Designing a minibinder against a Nitrospira chemoreceptor zinc-binding protein

The target is a chemoreceptor zinc-binding domain-containing protein from an unclassified Nitrospira.

Target sequence: MARSAAVPAMSLKSSNRSRHGRARLITRIGLNRKEQNVVHKEEIMKAIGAHGMWKTRLTHAIETGKIDAAVDTVRMDNQCAFGKWLYGTSLDANDKKSPHYEECKTLHAKFHQAAAQVVELAVVGKKREAQQLMSLDGEYTKVSSKLTAAMSTWVKGMAA

Starting binder: MDVDKIDPKDLTDEEIAYVIIYIIDKFYEMDSEGGFTPEGLRQLMKFYQLWERLKDPGLKEEIKKRVRKLYKKSKYPFVFEVLEHLVD

Computed backbone of the complex, before any changes:
């Protein structure tokens, strides 16, 4: 038990009665820190995967001049699952003060801005300019890589 | 091999490393243009679950070397960029 000095109310060994039932309920509804880390890692890993699929979506938008979402919706960093999780209540106030959280939030917002720039150019037929954003030196590619690295660092920084 | 059905608590480090390498090689065989498919995401989740349990530093180093090698060879390297970040 060297890990949890700050949660004496979460001690599971002190009672066999309603405290046991309360601990089980908290485990089902609310989670202890180790269980929270597992869930948080899963959300971040899902986000890595989901945001990794954007390259195909944007390439298709450049090729066709069309995408199945409004540019303003693409620009919003709070409409995807990761954004809803970042701004939701699953993370507590201390999680949201973490440098990892702040870096991922900032880069995620920049990712959506870069993706929206690609879509803006694609839908008005400026294919070469959109392709340049997605080149090795392009802004989309740089932000996507930085976001992936930041998400991976956040996952690795969470206790197993 | 059905990676989804593997329970890591029953595996030795050698068996864990074998499954990890199998997953890495499957990612390379698929060489996905857009990153992860839904199946690929499930395999990524299993990969990291296994990686966290693996303790043997020699086996970890072998896996890092394989990821780095396949990263250089991949036509669509996003998946291997993710793997490299996770194992570094």
């Amino acid at each position: 038990m060297a890990r949890s000095a700050a949660v004496p109310a979460m001690s599971l060994k002190s009672s066999n009665r309603s405290r046991h039932g309360r601990a089980r309920l908290i485990t089902r509804i609310g989670l202890n820190r180790k269980e929270q880390n597992v869930v948080h890692k899963e959300e971040i890993m899902k986000a890595i995967g989901a945001h990794g699929m954007w390259k195909t979506r944007l390439t298709h938008a450049i090729e066709t001049g069309k995408i199945d979402a409004a540019v303003d919706t693409v620009r919003m960093d709070n409409q995807c699952a990761f954004g809803k999780w970042l701004y939701g209540t699953s993370l507590d106030a201390n999680d949201k003060k973490s440098p990892h959280y702040e870096e991922c939030k900032t880069l995620h917002a920049k990712f959506h801005q870069a993706a929206a720039q690609v879509v803006e150019l694609a839908v008005v037929g400026k294919k070469r300019e959109a392709q340049q954003l997605m080149s090795l030196d392009g802004e989309y590619t740089k932000v996507s890589s930085k976001l992936t690295a930041a998400m991976s660092t956040w996952v690795k920084g969470m206790a197993a | 091999m059905d990676v989804d059905k593997i329970d890591p608590k029953d595996l030795t480090d050698e068996e864990i490393a074998y499954v990890i390498i199998y997953i890495i090689d499957k990612f390379y065989e698929m060489d996905s243009e857009g990153g992860f498919t839904p199946e690929g995401l499930r395999q990524l989740m299993k990969f990291y679950q296994l990686w966290e349990r693996l303790k043997d530093p020699g086996l970890k180093e072998e896996i890092k070397k394989r990821v780095r090698k396949l990263y250089k060879k991949s036509k669509y390297p996003f998946v291997f960029e993710v793997l490299e970040h996770l194992v570094d």

Every structure and binding outcome here is a computed prediction, and nothing was measured.

What happens with the binder replacements L44Y and H85Y? L44 rests against target M45, while H85 touches target A149 and S152 and makes a backbone hydrogen bond to K156. The mutant is predicted to impair binding. Y44 also reaches target I48, but the K156 bond passes to binder D88, and binder L41 leaves target K46. The larger rings may unsettle the fit.

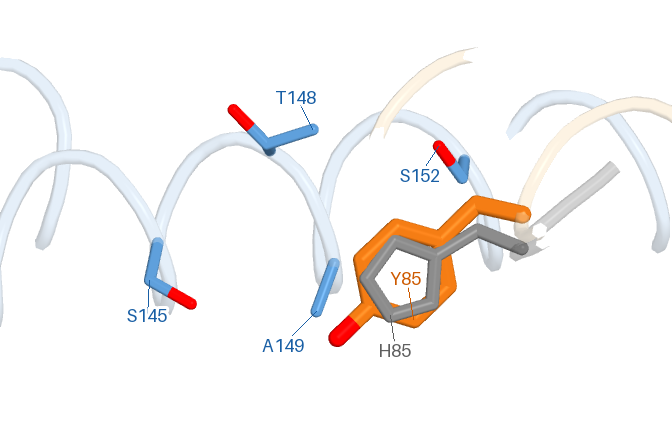
H85Y near target A149 and S152, with the old side chain gray, the new one orange and target residues blue. The close-ups each come from a single predicted structure, whose polar contacts are dashed; the text goes by what most predictions agree on, which may be fewer bonds.

How does H85E fare alongside E81Q, where the glutamate hydrogen-bonds to target S145? Predicted binding is about the same. Q81 keeps that bond, while E85 holds target A149 and K156 but loses S152. The S145 bond apparently needs no charge.

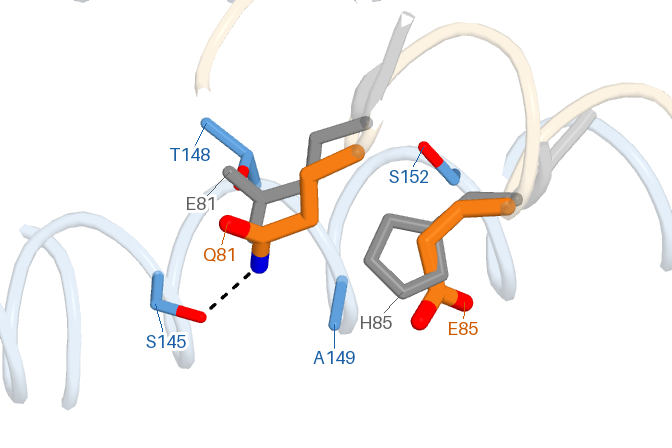
H85E and E81Q beside target S145, A149 and S152.

Binder L41 leans on target K46, and E52 forms a salt bridge with target K41. What do L41W and E52D do? This mutant is far less likely to bind, by the model, which cannot place it reliably. Either the bulky tryptophan or the shorter acid could be responsible.

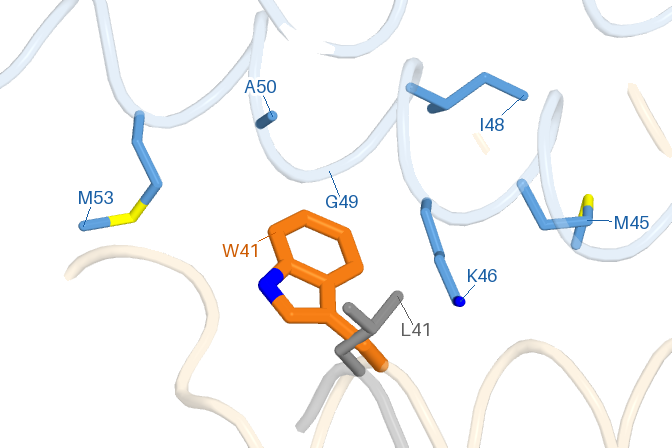
L41W with target K46, G49 and M53.

Returning to the residues facing target S145 and A149, what about E81N with H85K? The pair is expected to hurt binding. N81 still bonds to S145, and K85 loses S152, much as in the earlier neutral pair, so the contacts do not explain the difference.

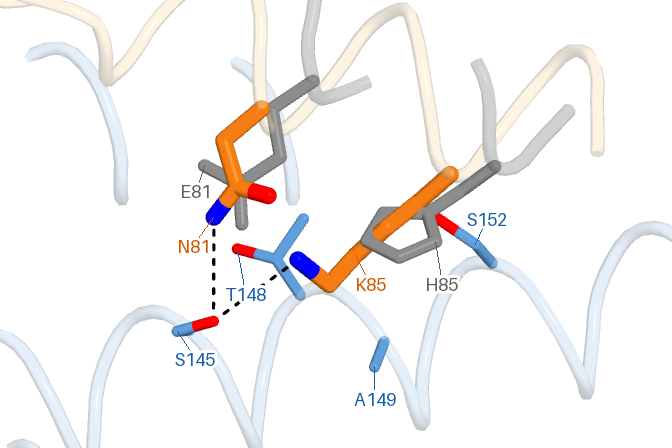
H85K and E81N beside target S145, A149 and S152.

What if E52D comes with V82I, enlarging a valine that sits against target I48 and T148? The result is expected to be a weaker binder. Both new residues keep their partners, but binder L41 loses target K46 and H85 loses target S152. Small changes in length may shift the binder's helices.

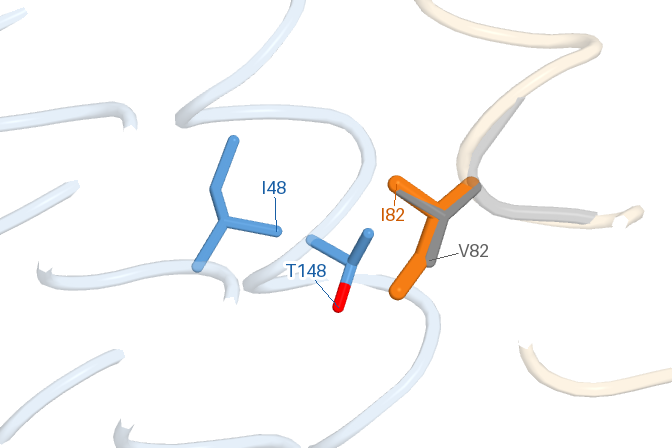
V82I near target I48 and T148, with the old binder overlaid on the new pose.

Binder F78 lies over target G52 and T148, and the terminal D88 grazes target K156. Do F78Q and D88G matter? The prediction hardly moves. Q78 retains only G52, and binder G34 loses its bond to target T56, while E81 sits closer against target S145. The aromatic ring seems dispensable here.

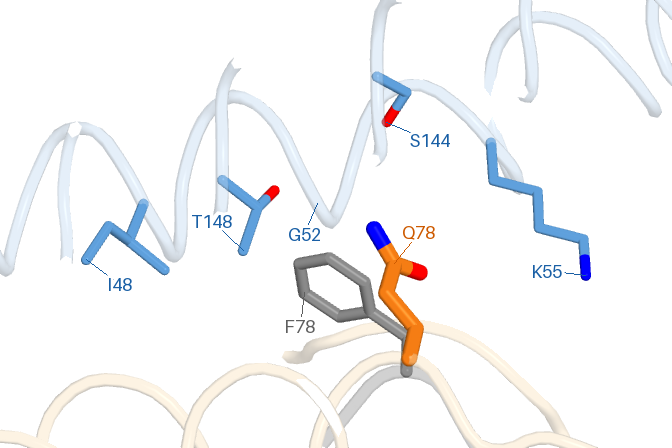
F78Q with target I48, G52 and T148.

What follows from E52Q and E81P, replacing the partners of target K41 and S145? They are predicted to diminish binding sharply, and no dependable complex emerges. Glutamine cannot form a salt bridge, and proline can distort a helix, so either might contribute.

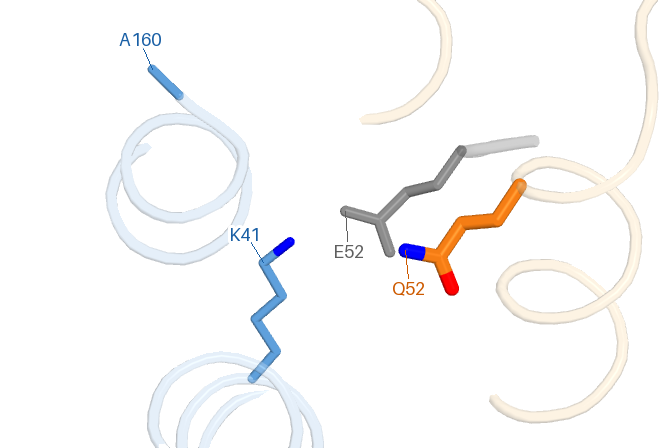
E52Q with target K41 and A160.

Binder M45 touches target E42 and M45, one turn along from L41 and its contact with target K46. How do L41Q and M45L change things? They are predicted to improve binding, and this mutant becomes the parent sequence. Q41 now meets target G49, while L45 keeps both of the methionine's partners. Leucine may supply the same hydrophobic contact with less flexibility, though neither replacement is tested alone.

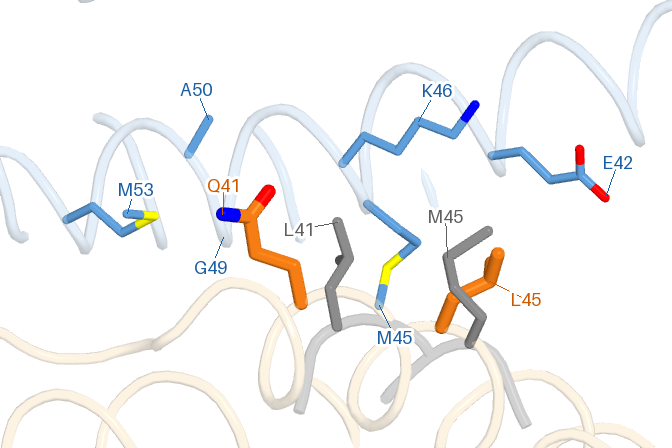
L41Q and M45L with target E42, M45, K46 and G49.

What about G34Q and P38L, where the loop glycine makes a backbone hydrogen bond to target T56 and the proline touches target M53? The model finds binding about equally likely. Both interactions persist, and Q34 also rests on T56, suggesting that this edge has room to spare.

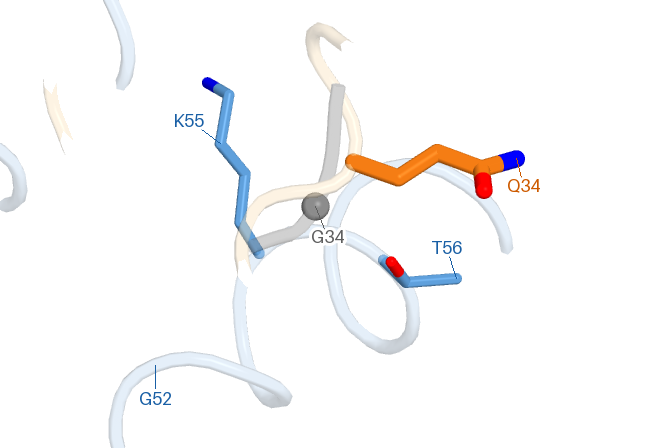
G34Q near target G52, K55 and T56.

And G34R at that site, combined with L45V against target E42 and M45? Again, little change in binding is expected. R34 adds contacts with T56 and a salt bridge to target E63, while V45 trades E42 for target K46. The new bridge may be worth little, or the smaller valine may offset it.

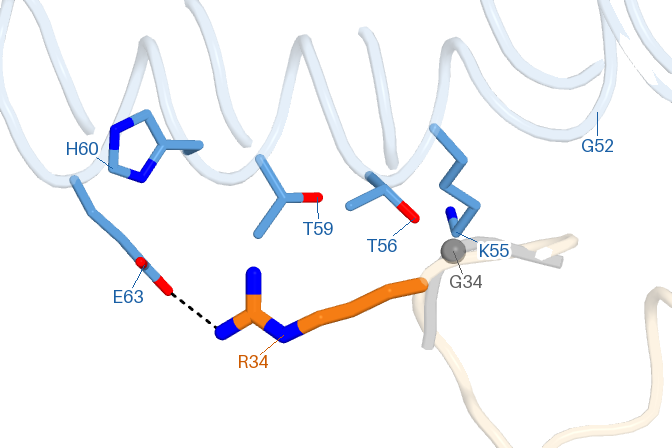
G34R with target T56, H60 and E63.

Binder L86 nestles against target M45 and S152. What happens when L86R joins E52K, which replaces the partner of target K41? Binding is predicted to be severely impaired, with no trustworthy placement. Plausibly, K52 repels K41, while R86 pushes a charge into a largely hydrophobic patch.

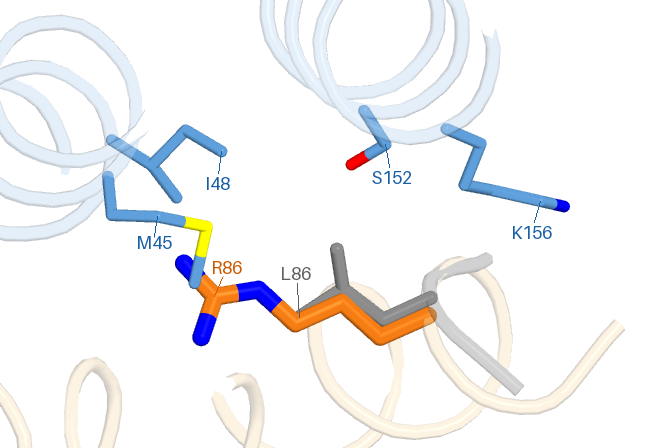
L86R near target M45, S152 and K156, overlaid on the earlier design's pose.

How do L44A and L45D affect the leucines that together cover target E42, M45 and I48? A much weaker binder is expected, and its position is uncertain. Alanine probably leaves a gap, and aspartate brings a negative charge close to the acidic E42.

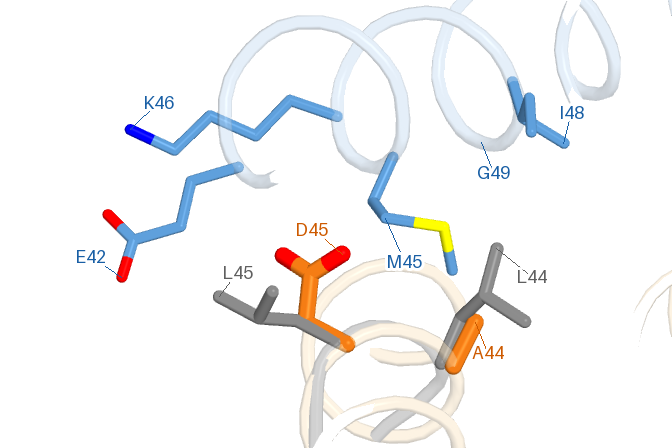
L44A and L45D near target E42, M45 and I48, overlaid on the earlier design's pose.

In the parent sequence, H85 touches target A149, and both H85 and D88 make backbone hydrogen bonds to target K156. What do H85I and D88N bring? They are predicted to boost binding greatly, and the mutant becomes the new parent sequence. I85 lies against A149 and target S152, while N88 only brushes K156. The binder shifts: F36 bonds to target T56, L45 exchanges target M45 for K46, Y48 reaches target K41, and L86 leaves S152. A compact hydrophobic side chain may suit the small A149 and S152, although D88N could share the credit.

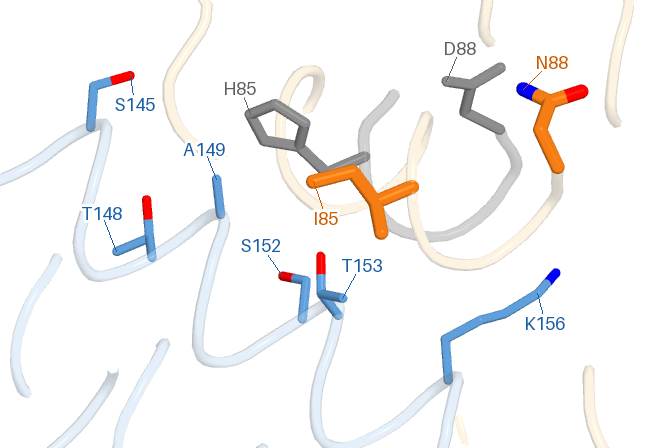
H85I and D88N with target A149, S152 and K156.

E81 still bonds to target S145, and L86 now contacts target M45, V155 and K156. What is the effect of E81Y with L86M? This mutant is less likely to bind, by the model. Y81 gives up S145 to lie on target A149, while M86 adds target S152 and cedes the K156 bond to I85. Losing the S145 bond may outweigh the added contacts.

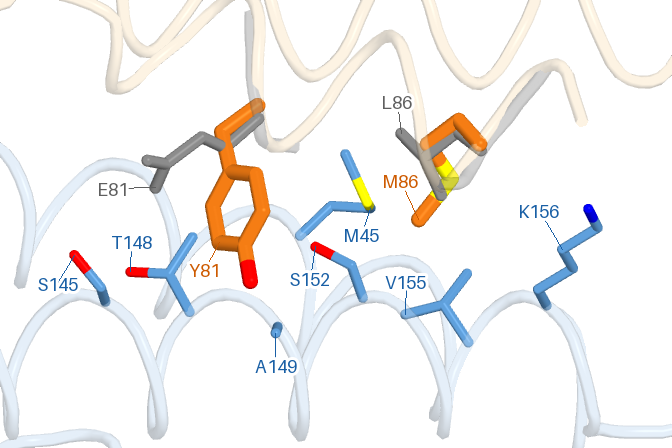
L86M and E81Y with target M45, S145, A149 and V155.

What comes of Q41R, beside target G49, and F78W, over target I48, G52 and T148? The pair is expected to hurt binding badly. R41 adds target A50 and W78 hydrogen-bonds to T148, but binder Q49 loses its hydrogen bond to target E42. These bigger side chains may crowd the shallow surface around the two glycines.

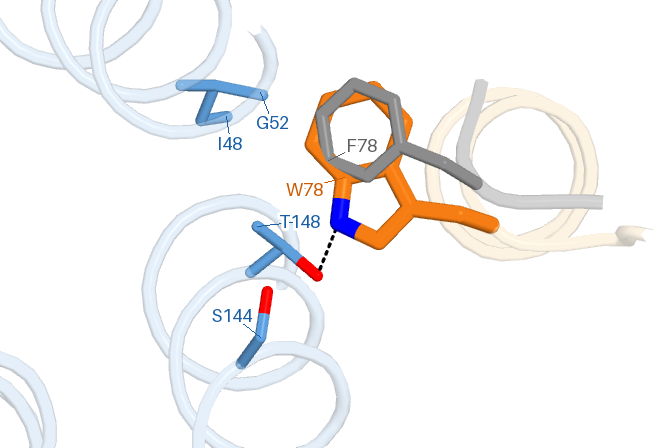
F78W with target I48, G52 and T148.

Binder Y48 spans target K41, M45 and V155, while G34 now has no lasting partner. How do G34D and Y48L fare? They are predicted to diminish binding substantially. D34 skims target T56, and L48 no longer reaches K41. Binder F36, L45 and Q49 also lose their links to target T56, K46 and E42, respectively. The tyrosine may help hold the binder in position.

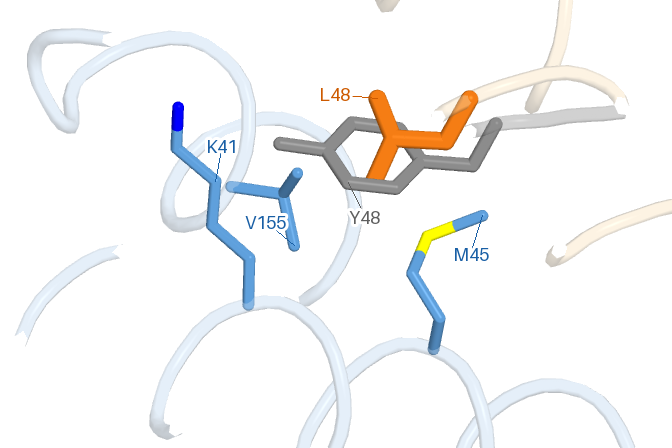
Y48L with target K41, M45 and V155.

What if G34D is paired with K65E, where neither original residue steadily touches the target? The mutant is expected to be a weaker binder. D34 makes a backbone hydrogen bond to target T56, and E65 stays clear of the interface, so the contacts offer no explanation. Both G34D mutants fare worse, hinting that aspartate suits this loop poorly.

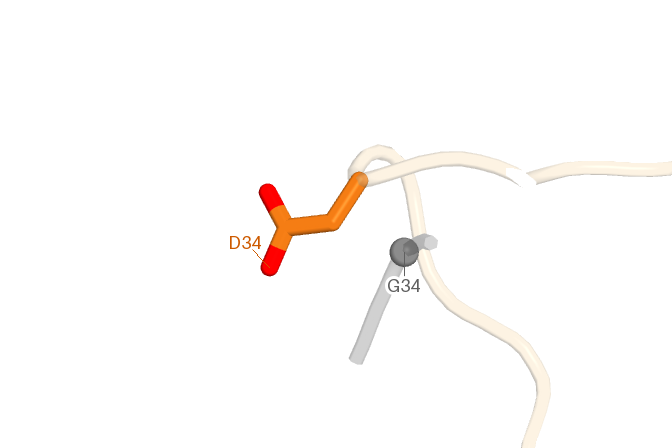
G34D, with the old binder overlaid on the new pose and no target residue close enough to draw.

The best design carries L41Q, M45L, H85I and D88N, and the model rates it far more likely to bind than the starting binder, with a confidently predicted interface.

Final binder: MDVDKIDPKDLTDEEIAYVIIYIIDKFYEMDSEGGFTPEGQRQLLKFYQLWERLKDPGLKEEIKKRVRKLYKKSKYPFVFEVLEILVN

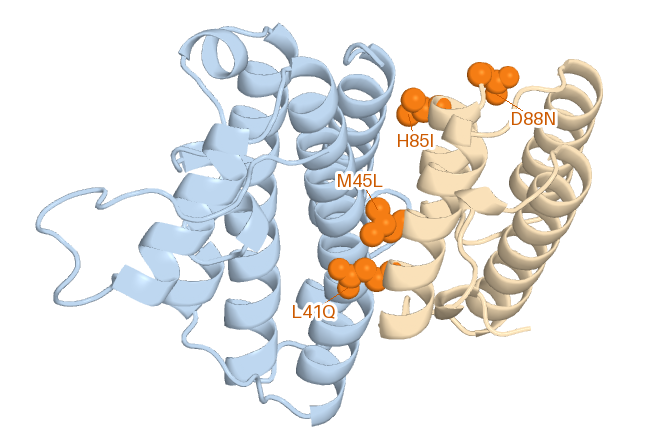
The final complex, with the target pale blue, the binder pale orange and the changed side chains as orange spheres.

What does this target want? The predictions favor a hydrophobic center, with binder L44, Y48, V82 and L86 gathered around target M45, I48 and V155, and L45 alongside. They also favor isoleucine at binder position 85 against target A149 and S152, and glutamine at 41 beside target G49, with F36 and F78 covering the surface near target G52. Around this center, they favor E52 paired with target K41, Q49 bonded to target E42, and glutamate or glutamine at 81 for target S145.

Because every mutant pairs two replacements, the cautions are tentative. The predictions argue against charges at binder positions 45 and 86, tryptophan or arginine at 41, tryptophan at 78, proline at 81 and aspartate at 34, and against shrinking L44 or Y48 or altering E52. Extra contacts alone do not reliably improve predicted binding.